A binder for the putative pre-16S rRNA nuclease of Actinomycetes faces a site of mixed chemistry. Leucine, isoleucine and valine side chains, spread over helix, strand and loop, lie among glutamines and charged residues. The problem is to cover the hydrophobic surface without leaving its polar neighbours cut off from both water and hydrogen-bonding partners.

The target sequence is: MIVRAGIRLGVDVGSVRVGVARSDQAGVLVLPLETVPRDRRGQDLRRIVALVREYEAIEVVIGLPLHLAGGEGESARMARSFGRALKRRLPKTRVCLVDERLSSNQAHGRLTEAGLSQAQQRMIVDQVAAQVILEQALASERATGLPPGEPIEKVSPDERNGSE

The starting design, a helical minibinder of 77 residues, is: SAFKKMIKTQGRKYLDKLKGEVAKPGPDFKHVRDLFQMLKNMFDFMGNMAKDELKDLKKELKALEKKAEKKEKAAAQ

Predicted starting complex, target first:
């Protein structure tokens, strides 16, 4: 076993609904868990916290939906905002963002392999997206031996390119 | 439909993974029972959307569970 022991949650943040998937303790399966309505009063966040506590999850993996060119739009800002709010409620749980472009490529390949057109793929329910997000994160950890994605912290990293 | 076909394909993939866990020498039977429960929950959750497509997989899951129970009982002797 080359992944950390412990249950992970995968989260797909949408404007109307949040899709949730979970792994088993050893990362063998990733299955849909539930769909949670978005809620301005924070009931969506509280439900995710309750799931983390129920399953004693060691990590929450949130998909970061980047544009194909790598830019961030409203969806990416929404995912980051959701993640920060969640991390504030779960200071001891690792919360991370995983580039959804890679997960979308894997989901697209899987759906193409099954014979789905682009129009048919748009009809897929959110649980497939959450499942793919978490599967990609586990695959990354298997390949690298490191926890996946960009961790969410209280202070954003100050990124500087070039010399010091 | 294409969605139902995808559900069947994912169900097959996960059942095959579970078969691998049962087949290991010295399986972790507590973990195996958790995996069975997870996959049963998945098939029940998906059953409203893909009942006919999951029928054979559900039969295979039940047979695999009996095999795993026999293996666990034999290991406990």
């Amino acid at each position: 076993m080359i992944v950390r022991a412990g249950i992970r949650l995968g989260v797909d943040v949408g404007s109307v609904r949040v899709g949730v998937a979970r792994s088993d303790q050893a990362g063998v399966l990733v299955l849909p868990l539930e769909t949670v309505p978005r809620d301005r009063r924070g009931q969506d966040l509280r439900r995710i916290v309750a799931l983390v506590r129920e399953y004693e999850a060691i990590e929450v993996v949130i998909g970061l939906p980047l544009h194909l060119a790598g830019g961030e739009g409203e969806s990416a800002r929404m995912a980051r905002s959701f993640g920060r709010a969640l991390k504030r409620r779960l200071p001891k749980t690792r919360v991370c963002l995983v580039d959804e472009r890679l997960s979308s490529n894997q989901a697209h390949g899987r759906l193409t392999e099954a014979g789905l057109s682009q129009a048919q793929q748009r009809m897929i329910v959110d649980q497939v997206a959450a499942q793919v997000i978490l599967e990609q994160a586990l695959a990354s950890e298997r390949a690298t031996g490191l926890p996946p994605g960009e961790p969410i912290e209280k202070v954003s990293p100050d990124e500087r390119n070039g010399s010091e | 439909s294409a969605f139902k076909k995808m559900i069947k394909t994912q169900g097959r993939k996960y059942l095959d993974k579970l078969k691998g866990e049962v087949a290991k020498p010295g399986p972790d039977f507590k973990h195996v029972r958790d995996l069975f429960q997870m996959l049963k929950n998945m098939f029940d959750f998906m059953g409203n959307m893909a009942k006919d497509e999951l029928k054979d997989l559900k039969k295979e899951l039940k047979a695999l569970e009996k095999k795993a129970e026999k293996k666990e009982k034999a290991a406990a002797q």

All structures and outcomes described here are computational predictions, and binding has not been measured. Each candidate is built on the best design so far, called the baseline, and compared with it.

## Candidate 1: positions 21 and 39

Changing Glu21 to Lys in the binder's first helix and Leu39 to Pro in its second is predicted to destabilize the complex. In the baseline, Glu21 rests against target Val28 and Leu39 grazes target Leu31. The candidate cannot be placed reliably on the target. Proline may disrupt the helix, but its effect cannot be separated from the charge reversal.

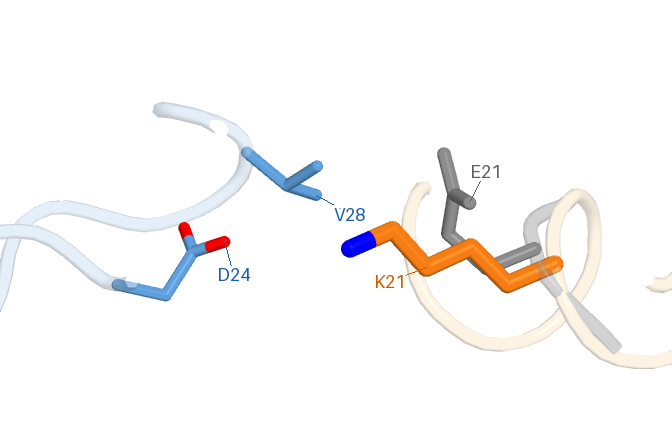
Glu21 to Lys, laid onto the baseline pose, with the old side chain gray, the new one orange and target Asp24 and Val28 blue. These views use one predicted model apiece and draw its polar contacts as dashes; the text counts only contacts that most of the models share.

## Candidate 2: position 39

Leu39 to Phe also scores below the starting design, with no dependable binding geometry. Although leucine makes only marginal contact with target Leu31, the position may lack room for an aromatic ring.

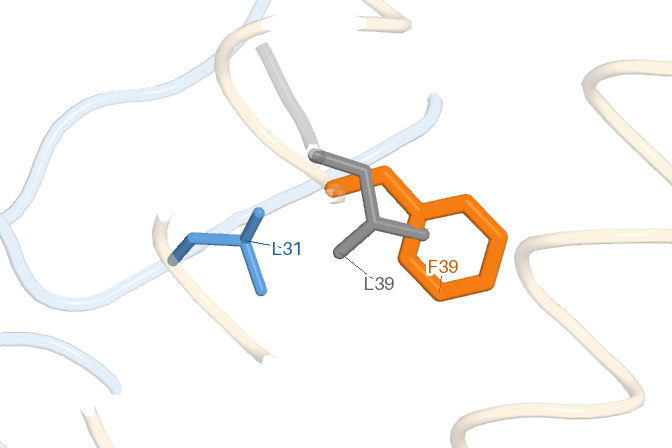
Leu39 to Phe beside target Leu31.

## Candidate 3: position 14

With Tyr14 to Met, in the first helix, predicted affinity is much higher, and this candidate becomes the baseline. Tyrosine lies across target Leu29, Val30 and Leu31 and hydrogen-bonds to the Val30 backbone, Gln131 and Glu135. Methionine keeps only the Leu29 contact.

Binder Lys17 also loses target Leu29 and its bond to the Val28 backbone, and binder Met38 leaves target Arg22. In exchange, binder Phe3, Met6 and Gln10 reach target Gln121, Val125 and Val128, respectively. A slimmer, more flexible side chain plausibly lets the start of the helix settle against the target.

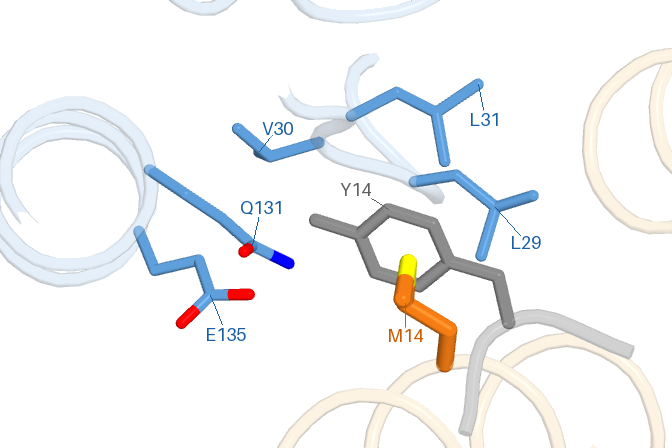
Tyr14 to Met among target Leu29, Val30, Leu31, Gln131 and Glu135.

## Candidate 4: positions 10 and 31

The combination of Gln10 to Ser and His31 to Lys scores far below the baseline. Gln10 touches target Val128 and hydrogen-bonds to Gln131, while His31, on the second helix, bonds to target Asp24 and touches Val28. No reliable complex emerges after substitution. Serine may be too short, or lysine a poor replacement for the histidine ring.

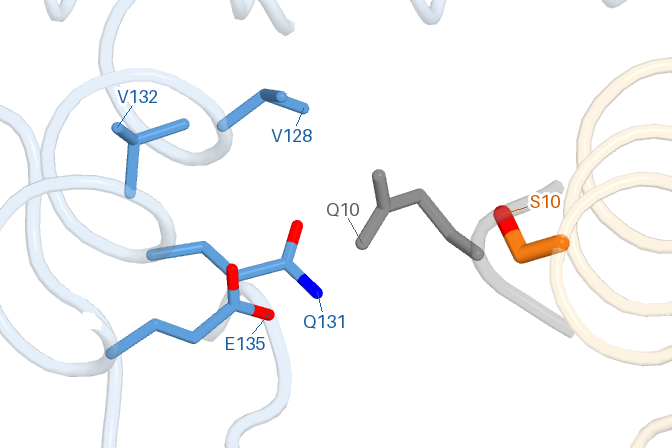
Gln10 to Ser with target Val128, Gln131, Val132 and Glu135.

## Candidate 5: position 17

Lys17 to Leu is predicted to destabilize the complex severely. This first-helix lysine leans on target Val28 and sits near the like charge of target Arg142. Leucine would remove that repulsion, so the baseline contacts do not readily explain the result, and the new pose is too uncertain to interpret.

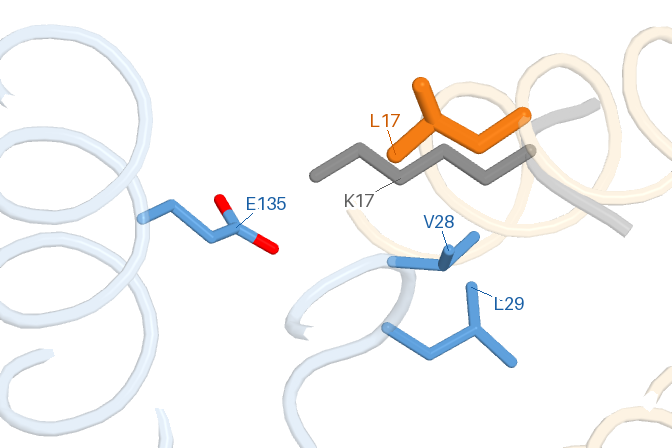
Lys17 to Leu near target Val28, Leu29 and Glu135.

## Candidate 6: position 41

Asn41 to Leu, in the second helix, underperforms in silico. Neither side chain makes a persistent contact with the target, so the interface offers no direct explanation.

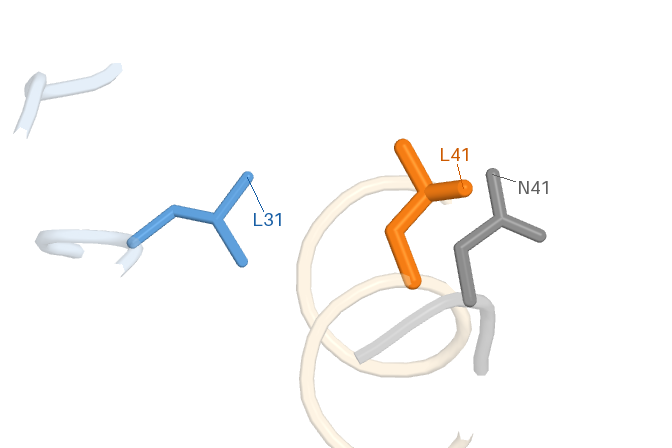
Asn41 to Leu with target Leu31.

## Candidate 7: position 3

Predicted affinity is lower with Phe3 to Met. Near the binder's amino terminus, phenylalanine covers target Gln121, Ile124 and Val125, whereas methionine misses Val125. Binder Met6, Gln10 and His31 also lose their packing against target Val125, Val128 and Val28, respectively. New contacts, including binder Ile7 with target Ile124, apparently fail to compensate for the broad ring.

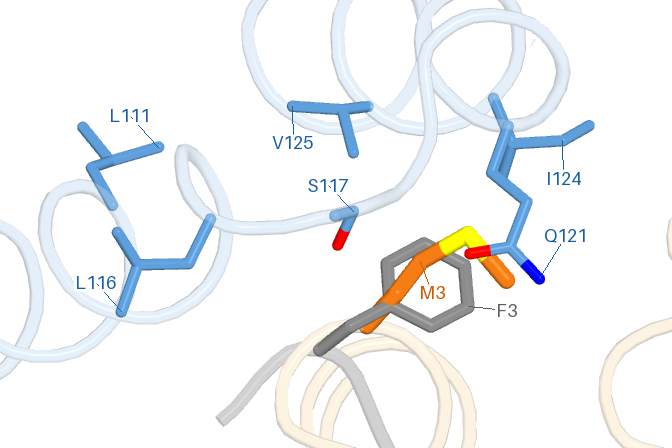
Phe3 to Met among target Leu111, Leu116, Gln121, Ile124 and Val125.

## Candidate 8: positions 6 and 10

Met6 to Ala together with Gln10 to Met scores below the baseline. Met6 spans target His108, Leu111, Val125 and Val128, none of which alanine holds. Met10 adds target Pro32 but cannot keep the hydrogen bond to Gln131, and binder Met49 loses target Gln120. Reduced hydrophobic burial at position 6 is a plausible cause, though neither substitution is tested alone.

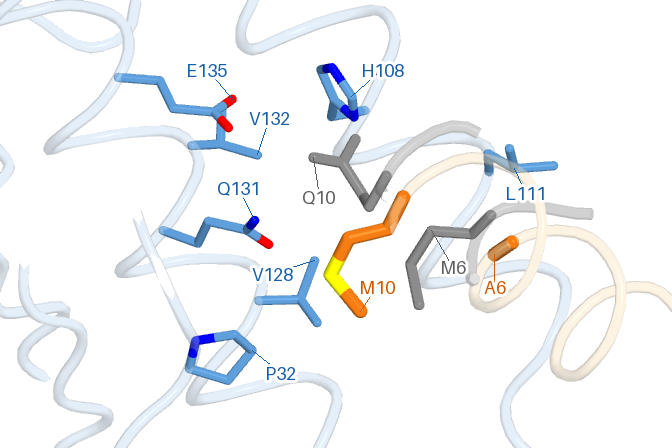
Gln10 to Met and Met6 to Ala with target Pro32, His108, Leu111, Val128 and Gln131.

## Candidate 9: position 7

Ile7 to Ser underperforms in silico by a wide margin and leaves the binder's placement unresolved. Isoleucine only brushes target Ile124, which seems too little to explain the loss. It may instead support the binder's own helical packing, a role for which small, polar serine is ill suited.

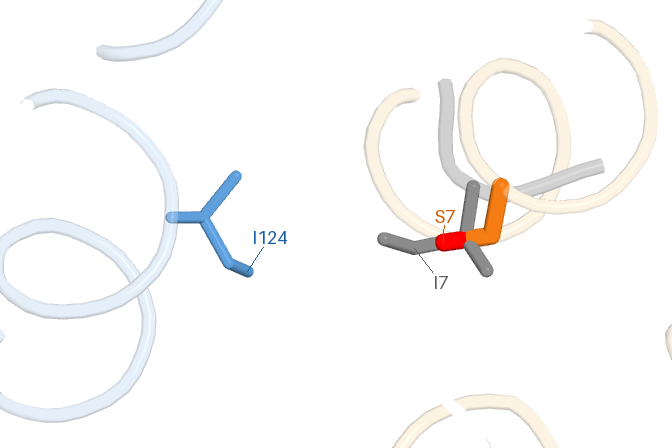
Ile7 to Ser beside target Ile124.

## Candidate 10: positions 2 and 14

Pairing Ala2 to Lys with Met14 to Gln is predicted to stabilize the complex, and both substitutions enter the baseline. Position 2 trades packing against target Leu111 for a glancing contact with Glu113. Position 14 moves from target Leu29 to Val30 and hydrogen-bonds to the Val30 backbone and Glu135, while binder His31 loses target Val28.

Glutamine thus recovers some of the original tyrosine's polar interactions without its bulk. This may account for the improvement, although a contribution from Lys2 cannot be excluded.

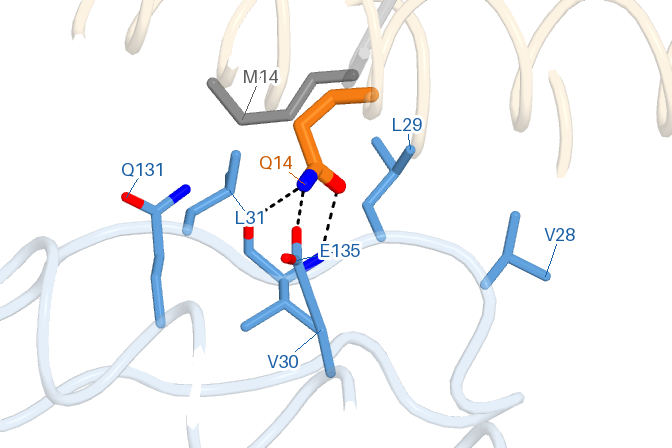
Met14 to Gln among target Leu29, Val30, Gln131 and Glu135.

## Candidate 11: position 3

Phe3 to Leu scores below the new baseline. Leucine retains target Gln121, Ile124 and Val125 but does not reach Leu116, and binder Met6 and Gln10 lose target Val125 and Val128. Methionine at position 3 causes these same neighbouring losses, suggesting that the ring helps seat this stretch of helix.

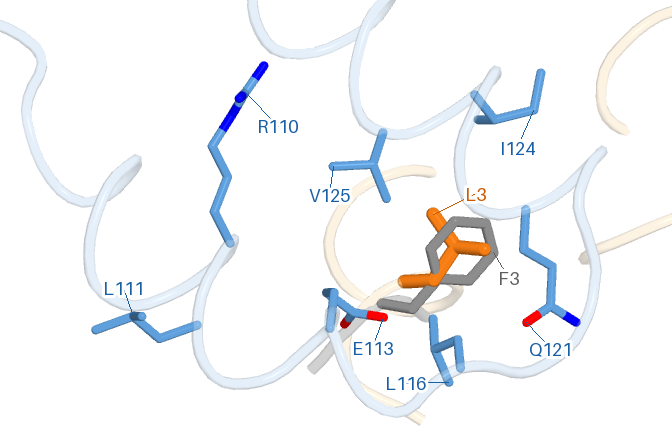
Phe3 to Leu with target Leu111, Leu116, Gln121, Ile124 and Val125.

## Candidate 12: positions 10 and 21

With Gln10 to Arg and Glu21 to Asp, predicted affinity is far lower and no trustworthy pose results. In the baseline, Gln10 fits against target Val128 and bonds to Gln131, and Glu21 meets target Val28. Arginine could crowd the first site, or the shorter aspartate could fall short of the second.

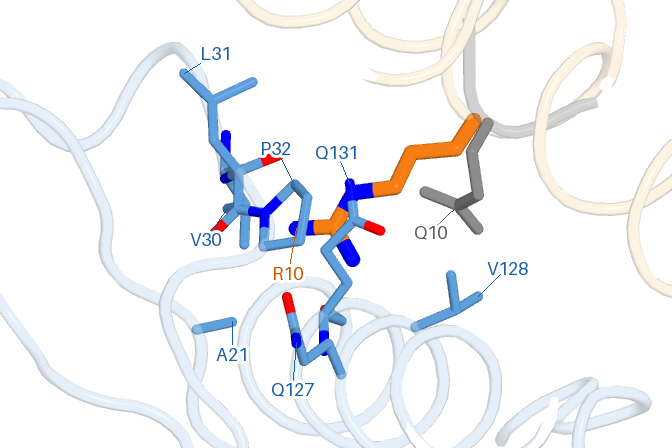
Gln10 to Arg, laid onto the baseline pose, near target Val30, Leu31, Pro32, Val128 and Gln131.

## Candidate 13: positions 31 and 35

His31 to Ser combined with Leu35 to Phe is predicted to destabilize the complex greatly. Both second-helix residues face a target loop, where His31 bonds to target Asp24 and Leu35 nestles against target Asp24, Val28 and Leu29. The candidate's geometry is uncertain, but a lost hydrogen bond, an oversized ring or both could be responsible.

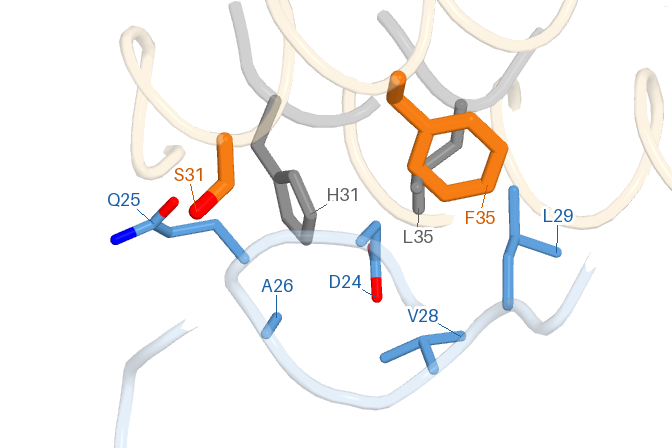
Leu35 to Phe and His31 to Ser facing target Asp24, Val28 and Leu29.

## Candidate 14: position 49

Met49 to Glu outperforms the baseline in silico and is carried forward. On the second helix, methionine contacts only target Ile124. Glutamate keeps that contact, extends to target Gln120 and Gln121, and hydrogen-bonds to the latter. Its carboxylate probably suits this amide-rich edge while its methylenes still cover the isoleucine. Elsewhere, binder Gln10 gives up target Val128 and gains a hydrogen bond to Glu135.

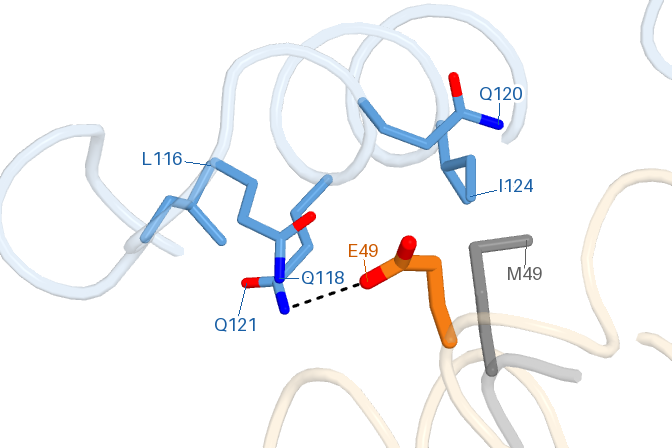
Met49 to Glu with target Gln120, Gln121 and Ile124.

## Candidate 15: positions 7 and 10

Ile7 to Phe with Gln10 to Glu scores far below the baseline and yields no credible pose. Ile7 lies at the fringe of target Ile124, while Gln10 touches target Gln131 and bonds to Glu135. Glutamate would put a negative charge near that carboxylate, and phenylalanine might disturb packing, but their effects are not separated.

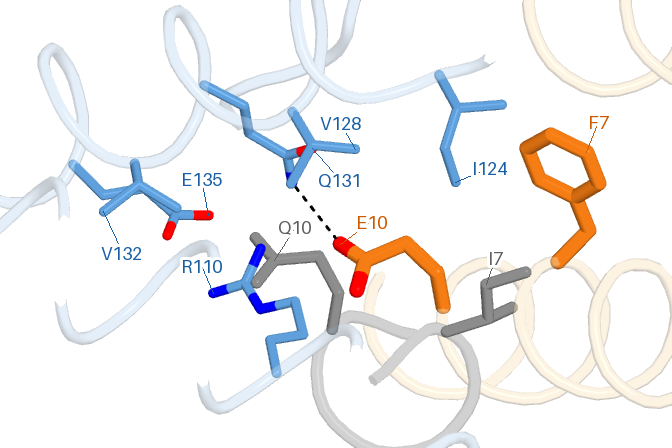
Gln10 to Glu and Ile7 to Phe with target Ile124, Val128, Gln131 and Glu135.

## What the target favors

The best design is candidate 14, which carries Ala2 to Lys, Tyr14 to Gln and Met49 to Glu and scores far above the start. Its sequence is: SKFKKMIKTQGRKQLDKLKGEVAKPGPDFKHVRDLFQMLKNMFDFMGNEAKDELKDLKKELKALEKKAEKKEKAAAQ

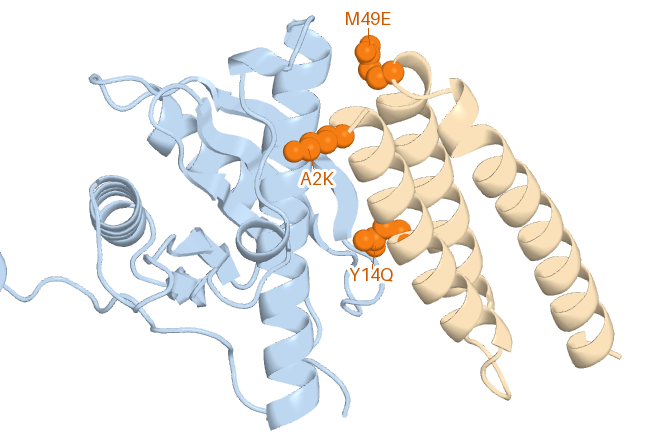
The final complex, with the target pale blue, the binder pale orange and the side chains that differ from the start as orange spheres.

Along the binder's first helix, the predictions favor hydrophobic packing followed by polar recognition. Phe3 covers the patch formed by target Leu111, Leu116, Ile124 and Val125, and Met6 extends the coverage to target Val128. Neutral amides at positions 10 and 14 bond to target Glu135, with Gln14 also reaching the target's Val30 backbone. Binder Lys13 and Lys17 form salt bridges with that same glutamate.

On the second helix, the favored design keeps His31 and Leu35 against the target loop containing Asp24 and places a hydrogen-bond acceptor, Glu49, beside target Gln121. Between them, binder Met38, Met42 and Phe45 cover the region around target Leu31 and Pro32, although alternatives there are untested.

The predictions disfavor aliphatic replacements for Phe3, serine at 7, tyrosine at 14, leucine at 17 or 41, and phenylalanine at 39. Every candidate that replaces Gln10 also underperforms, though always alongside another substitution. Added hydrophobicity alone does not raise predicted affinity in this series: the models prefer nonpolar side chains sized to their patches, with flexible polar partners for the groups around them.